Side-chain variants of a minibinder against WalR

The site on the bacterial transcriptional regulatory protein WalR posed a problem of mixed chemistry. Nonpolar side chains lay among threonines and acidic residues on a surface of helix, strand and loop, and a binder had to accommodate all of them at once.

Target sequence: MREIKLLLVDDEQDFVETLAERLRLRDFGSTVALDGETALSIVQEGVPDVMLLDIMMPGINGLEVLERVKENYPNVQVIIVTGHGGEKEKTRAMQLGAFAYMTKPVDFETLIITIMAAFEQINVEP

Starting sequence of the 82-residue minibinder: MSKEERERRRRERMEKLILEVEKLARETIKESGDEELLAEFEKFVKENESEYDNPEKQPEILQTLLNFVQEGEEVIREQEAQ

Here is the predicted structure of the unmutated complex.
Amino acid sequence: MREIKLLLVDDEQDFVETLAERLRLRDFGSTVALDGETALSIVQEGVPDVMLLDIMMPGINGLEVLERVKENYPNVQVIIVTGHGGEKEKTRAMQLGAFAYMTKPVDFETLIITIMAAFEQINVEP
Amino acid sequence: MSKEERERRRRERMEKLILEVEKLARETIKESGDEELLAEFEKFVKENESEYDNPEKQPEILQTLLNFVQEGEEVIREQEAQ
């Protein structure tokens, strides 16, 4: 099992559970949250290395989750993975400190490389 | 393991990731058929490949290559939507 601690945050249960299984077959362990409040609770209990985060969720949206995570846990790398987003949302996510912004459907090999890149950037210039 | 050795191993892993992303970007952009994007990509590679092992440049280079992958994927998605 790879060392990278992943948290997957997406309200589309079939999508996120399928993604978690594909990652597991590549030796990536992950924890799943189906909404933003659950995601924030999980982060507080065990800080992940990389978070895959959807923006369009009921309740608190992903940009708010991103902002809170980066403010309180700046070493967590956040990769936005979302079905639809305009240039305003992408710009805002990058300003808030997202590592990358990816539009669904996501190529799985691209996602794997992006996760590894995000992990290698943790604490590069402390 | 010494601090210097840990930093060297990180640099080597980053260089390997950069090479993997470069390959993926080239494959994706070629699949897209976008000749202008391919030219932009190859120019970037030629101008930056000597810096792939430079830890000060690696984060910027890696992010730019990831952007190229995403641009190539965008072109493919737009073609499939037509």

All structures and binding outcomes described here were computed, and none came from an assay.

The starting design met the target with helices 1 and 3. On helix 1, Arg13 and Met14 lay against target Glu120, Leu17 against target Met116 and Ala117, and Val21 and Leu24 against target Ile113. On helix 3, Pro59, Leu62 and Leu66 touched target Gln121, Ala117 and Phe99, respectively, while Val69 and Glu73 met target Thr110. Every mutation was made in the binder, and each mutant was compared with its parent, the best design up to that point.

1. Leu24Lys replaced a helix 1 leucine that rested on target Ile113. The change was predicted to help binding greatly. Lys24 gave up that contact for a salt bridge with target Asp107, while binder Met14 and Gln63 gained contacts with target Gln121 and Met94, respectively. Pairing with the carboxylate probably outweighed the lost nonpolar contact. This mutant became the parent.

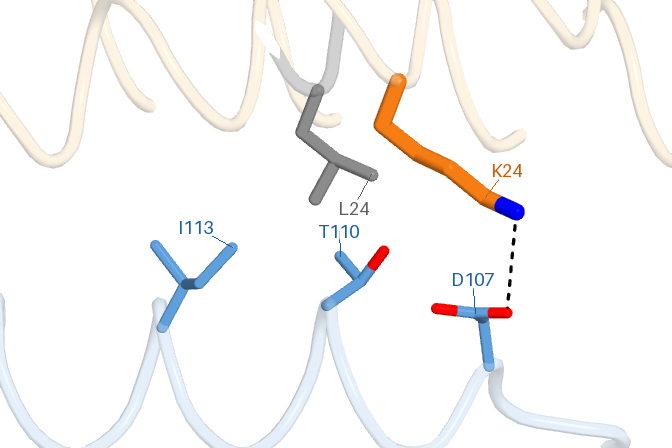
Leu24Lys is shown with the old side chain in gray, the new one in orange, and target Asp107, Thr110 and Ile113 in blue. Only one of the repeated predictions is pictured each time, with dashes for its possible hydrogen bonds; a bond that most other predictions lack is treated as absent in the text.

2. Leu66Asp altered a helix 3 leucine that, in this parent, only grazed target Ala100, Thr110 and Thr114. Predicted affinity was flagged as sharply down. The mutant could not be placed reliably on the target, so no new contacts could be assigned. A carboxylate may have been costly to shield from water here.

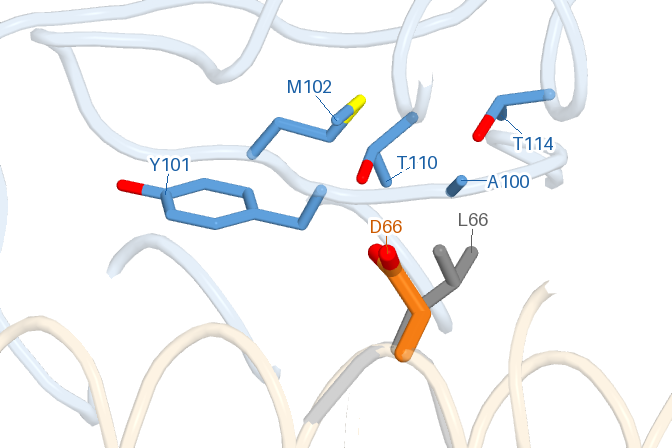
Leu66Asp is laid onto the parent's pose beside target Ala100, Tyr101, Met102, Thr110 and Thr114.

3. Leu66Glu put a longer acid in place of the same lightly touching leucine. The prediction marked it as strongly affinity-reducing. Again no dependable binding geometry emerged, which suggested that the difficulty lay in the charge more than in aspartate's short reach.

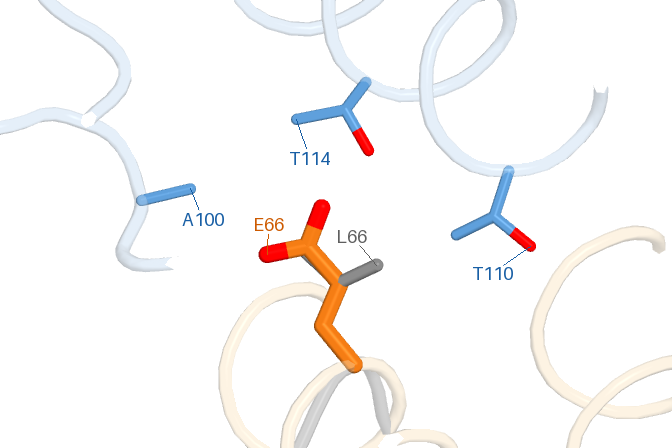
Leu66Glu is laid onto the parent's pose beside target Ala100, Thr110 and Thr114.

4. Leu17Val shortened a helix 1 side chain that spanned target Ile113, Met116 and Ala117. Modelled engagement with the target faded. Val17 kept only the Ala117 contact, and among several shifts elsewhere, binder Val21 also left target Ile113. Valine was probably too short to cover this nonpolar patch.

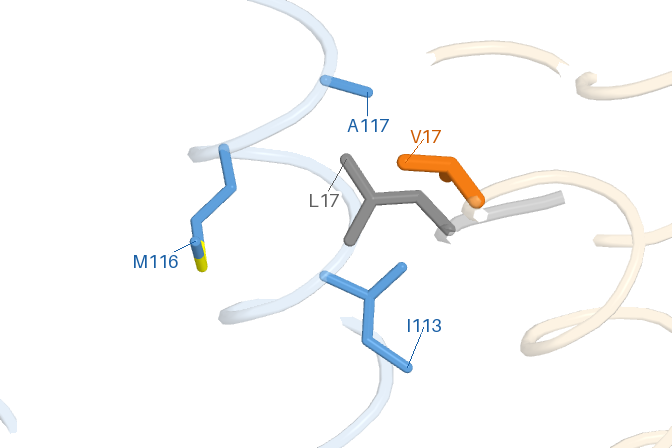
Leu17Val is shown with target Ile113, Met116 and Ala117.

5. Lys24Tyr exchanged the lysine paired with target Asp107 for a neutral aromatic residue. When assessed, the binder was predicted to underperform the parent by a wide margin. Its placement on the target was uncertain. Loss of the charge pair was a plausible cause, since tyrosine cannot supply the positive partner.

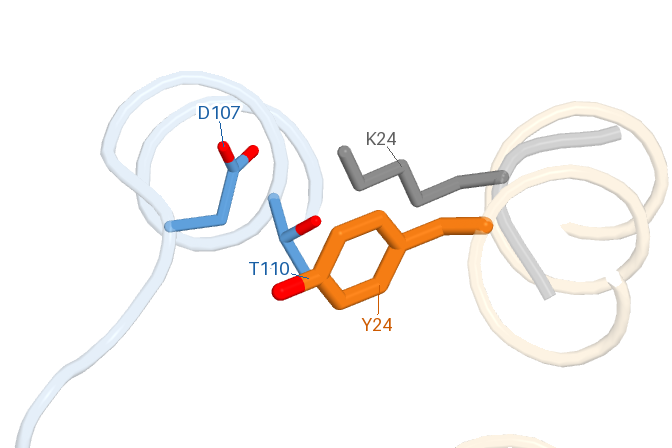
Lys24Tyr is shown with target Asp107 and Thr110.

6. Lys24Asp reversed the charge facing target Asp107. With this mutation, computed binding went down steeply. Asp24 formed a hydrogen bond to target Thr110 but sat close to the Asp107 carboxylate. That bond apparently could not make up for turning an attraction into a repulsion.

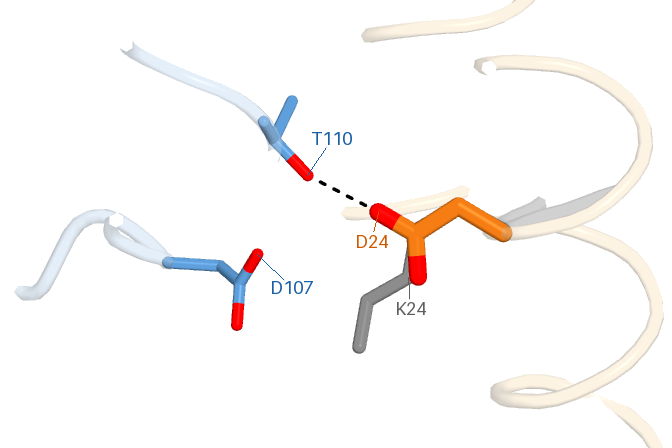
Lys24Asp is shown with target Asp107 and Thr110.

7. Leu66Gln placed a neutral amide where leucine brushed target Ala100, Thr110 and Thr114. The change was predicted to hurt binding. Gln66 lay against both threonines and hydrogen-bonded to Thr114, while binder Met14 lost contact with target Gln121. The milder penalty relative to the acids was consistent with a cost of burying polar groups that rose with charge.

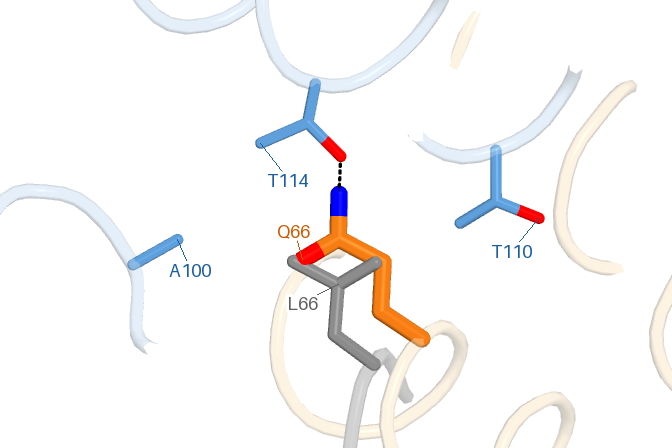
Leu66Gln is shown with target Ala100, Thr110 and Thr114.

8. Arg13Tyr replaced a helix 1 arginine that lay along target Glu120 and formed a salt bridge with it. The calculation flagged a large drop in affinity. Tyr13 touched target Met116 and Glu120 without a charge pair. Packing was also lost between binder Arg10 and target Glu120, and between binder Gln63 and target Met94. Aromatic contact seemed a poor substitute for the salt bridge.

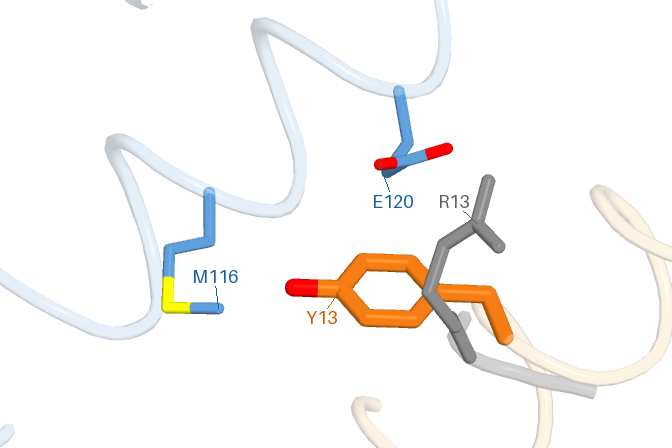
Arg13Tyr is shown with target Met116 and Glu120.

9. Arg77Leu changed a residue late in helix 3 that leaned on target Pro105. The prediction classed it as affinity-neutral, and it was not carried forward. Leu77 kept the proline contact, which presumably needed only an aliphatic chain, with or without a charge.

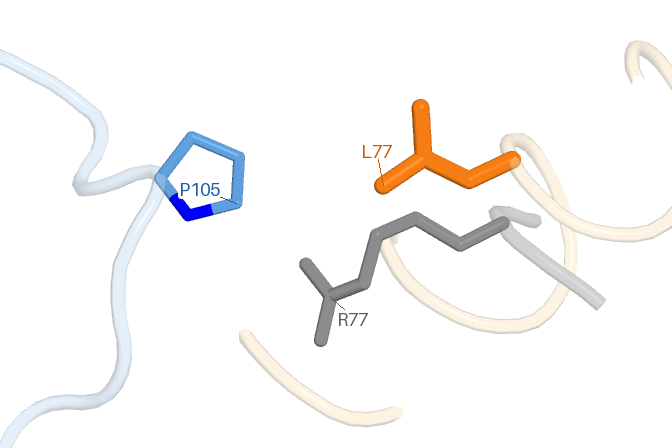
Arg77Leu is shown with target Pro105.

10. Arg77Pro substituted proline for the same arginine beside target Pro105. The mutant's engagement was expected to weaken. Pro77 made no persistent target contact, although binder Pro59 settled against target Gln121. Proline lacks both the reach of arginine or leucine and a backbone amide hydrogen, so it may have disturbed the helix as well as losing the contact.

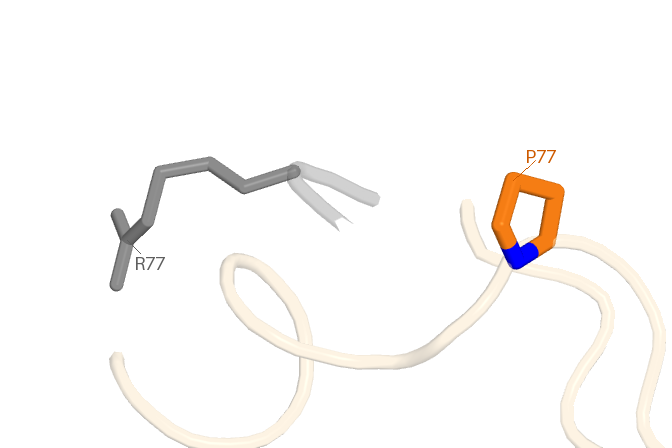
Arg77Pro is shown with the parent laid onto the mutant's pose and no target residue near enough to draw.

11. Arg10Met replaced a helix 1 arginine that touched target Glu120 and hydrogen-bonded to its backbone. In the computed assessment, the binder fell far short of the parent. Met10 touched target Val124 instead. The methionine side chain cannot donate a hydrogen bond, which likely cost the helix an anchor.

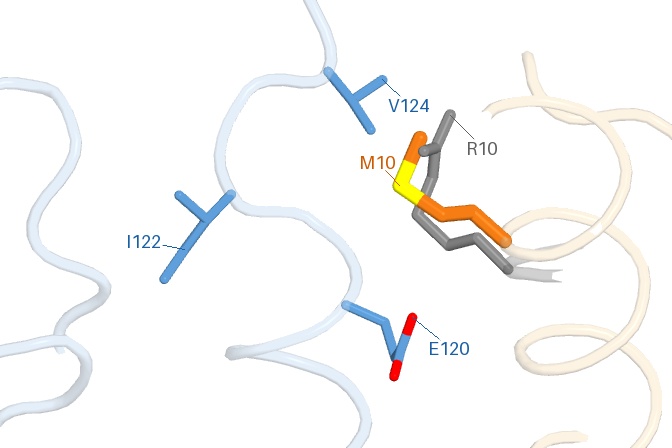
Arg10Met is shown with target Glu120, Ile122 and Val124.

12. Pro59Lys changed a helix 3 proline that scarcely reached target Gln121. With this mutation, predicted binding went up substantially. Lys59 lay against target Phe99 and Gln121. Binder Gln63 traded its contact with target Met94 for a hydrogen bond to the Phe99 backbone, binder Leu66 closed on target Thr114, and binder Met14 left target Gln121. No new salt bridge appeared, so the gain probably reflected lysine's long aliphatic stem and a better seating of helix 3. Leu24Lys/Pro59Lys became the parent.

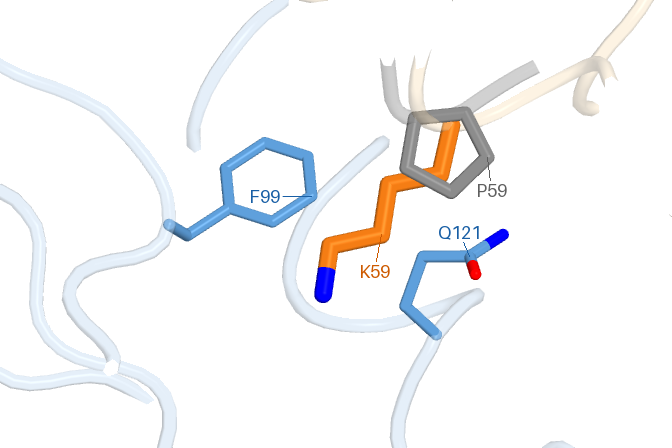
Pro59Lys is shown with target Phe99 and Gln121.

13. Glu20Lys reversed the charge of a helix 1 residue resting on target Ile113. The change was neutral for predicted binding, and the parent was retained. Lys20 made the same contact, and binder Glu73 no longer sat near the like charge of target Asp107. Position 20 seemed to act through methylene groups, which both residues provide.

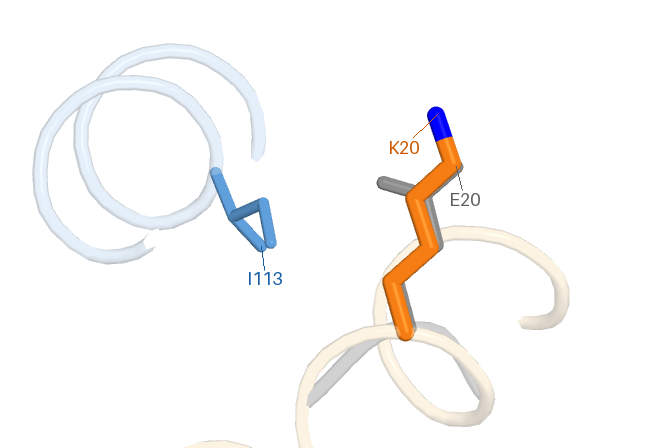
Glu20Lys is shown with target Ile113.

14. Gln63His replaced the helix 3 glutamine that hydrogen-bonded to the backbone of target Phe99. Computed affinity was flagged as much lower. His63 kept that bond and added packing against target Met94 and Phe99, and binder Gln70 and Arg77 gained contacts too. However, binder Leu62 and Leu66 parted from target Ala117 and Thr114, respectively. The ring may have shifted the helix at the expense of more valuable packing, although the contacts did not clearly explain so large a loss.

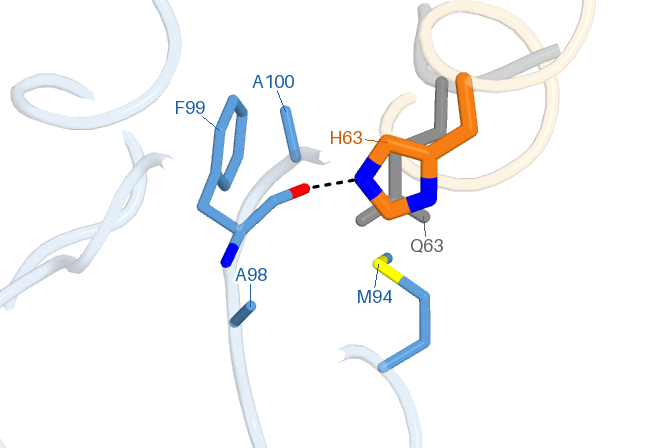
Gln63His is shown with target Met94, Ala98, Phe99 and Ala100.

15. Leu66Lys introduced a positive charge where leucine now lay against target Thr114. It was annotated as strongly affinity-reducing in the prediction. No trustworthy bound arrangement was found. Together with the two acids, this suggested that the position tolerated neither sign of charge.

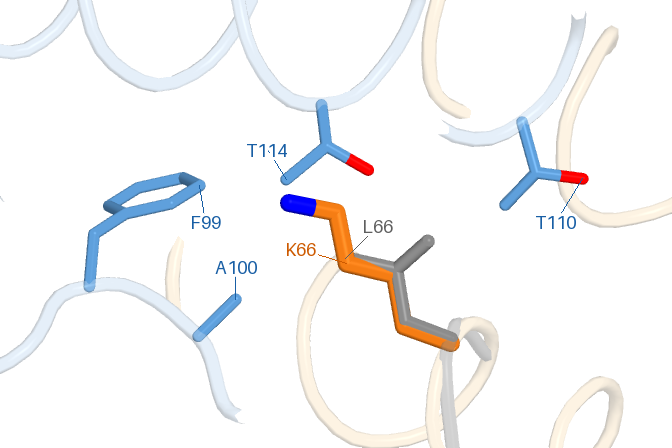
Leu66Lys is laid onto the parent's pose beside target Phe99, Ala100, Thr110 and Thr114.

16. Leu62Asp replaced a helix 3 leucine seated on target Phe99 and Ala117. Modelled engagement faded markedly. Asp62 only skimmed those residues and target Gln121, and binder Leu66 lost contact with target Thr114. A short, charged side chain was probably ill suited to this hydrophobic surface.

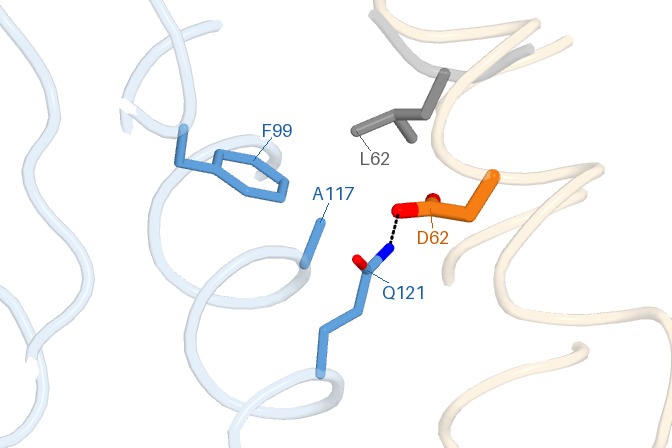
Leu62Asp is shown with target Phe99, Ala117 and Gln121.

17. Leu17Asp put an acid in place of the leucine covering target Ile113, Met116 and Ala117. On assessment, the binder was predicted to underperform the parent. Asp17 retained only Ala117 and lay near the like charge of target Glu120, which lost its salbridge to binder Arg13 amid other rearrangements. As with valine, reduced nonpolar coverage was a likely cause, and repulsion may have contributed.

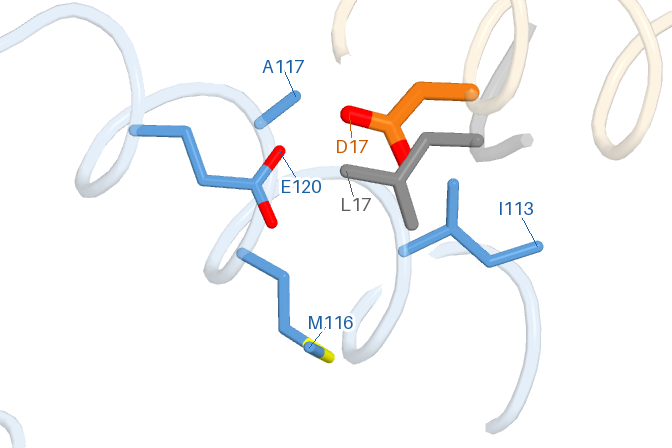
Leu17Asp is shown with target Ile113, Met116, Ala117 and Glu120.

18. Leu62Phe enlarged the side chain lying on target Phe99 and Ala117. With this mutation, predicted binding went up. Phe62 kept both contacts and extended to target Ile113 and Thr114, which binder Val21 and Leu66, respectively, relinquished. Binder Met14 moved from target Glu120 to Gln121. The ring probably filled the space between the target's loop and helix more completely, and the mutation was kept.

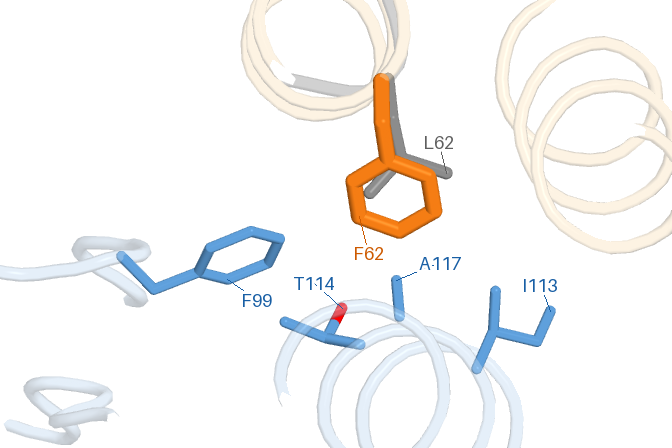
Leu62Phe is shown with target Phe99, Ile113, Thr114 and Ala117.

The best design of the series was Leu24Lys/Pro59Lys/Leu62Phe. It was predicted to bind far better than the starting design, and its interface was modelled with confidence.

Final sequence: MSKEERERRRRERMEKLILEVEKKARETIKESGDEELLAEFEKFVKENESEYDNPEKQKEIFQTLLNFVQEGEEVIREQEAQ

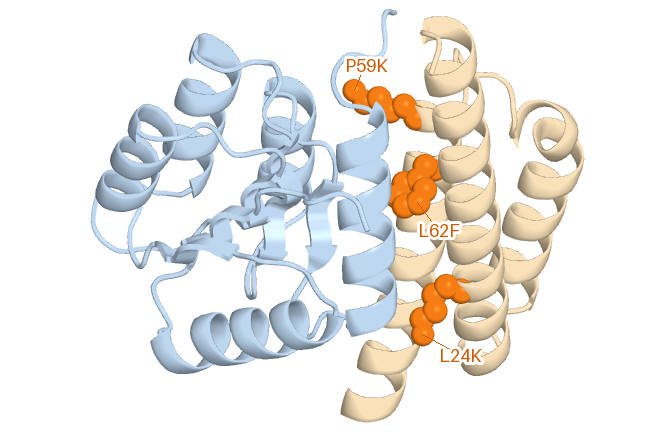
The final complex is shown with the target in pale blue, the binder in pale orange, and the Leu24Lys/Pro59Lys/Leu62Phe side chains as orange spheres.

Overall, the predictions favored a hydrophobic center flanked by basic residues matched to the target's acids. At the center, they preferred binder Phe62 across target Phe99, Ile113, Thr114 and Ala117, binder Leu17 over target Ile113, Met116 and Ala117, and leucine at binder position 66. On the flanks, they favored binder Lys24 paired with target Asp107, and binder Arg13 and Arg10 holding the side chain and backbone of target Glu120. Near target Phe99, they preferred a long lysine at binder position 59 and a glutamine at 63 bonded to the target backbone. Binder position 20 accepted either charge, and 77 accepted leucine.

The predictions disfavored acids at binder positions 17, 24 and 62, polar and especially charged residues at 66, a shorter side chain at 17, histidine at 63 and proline at 77. They also penalized trading the basic residues at 10, 13 and 24 for nonpolar or aromatic ones, even where new contacts formed.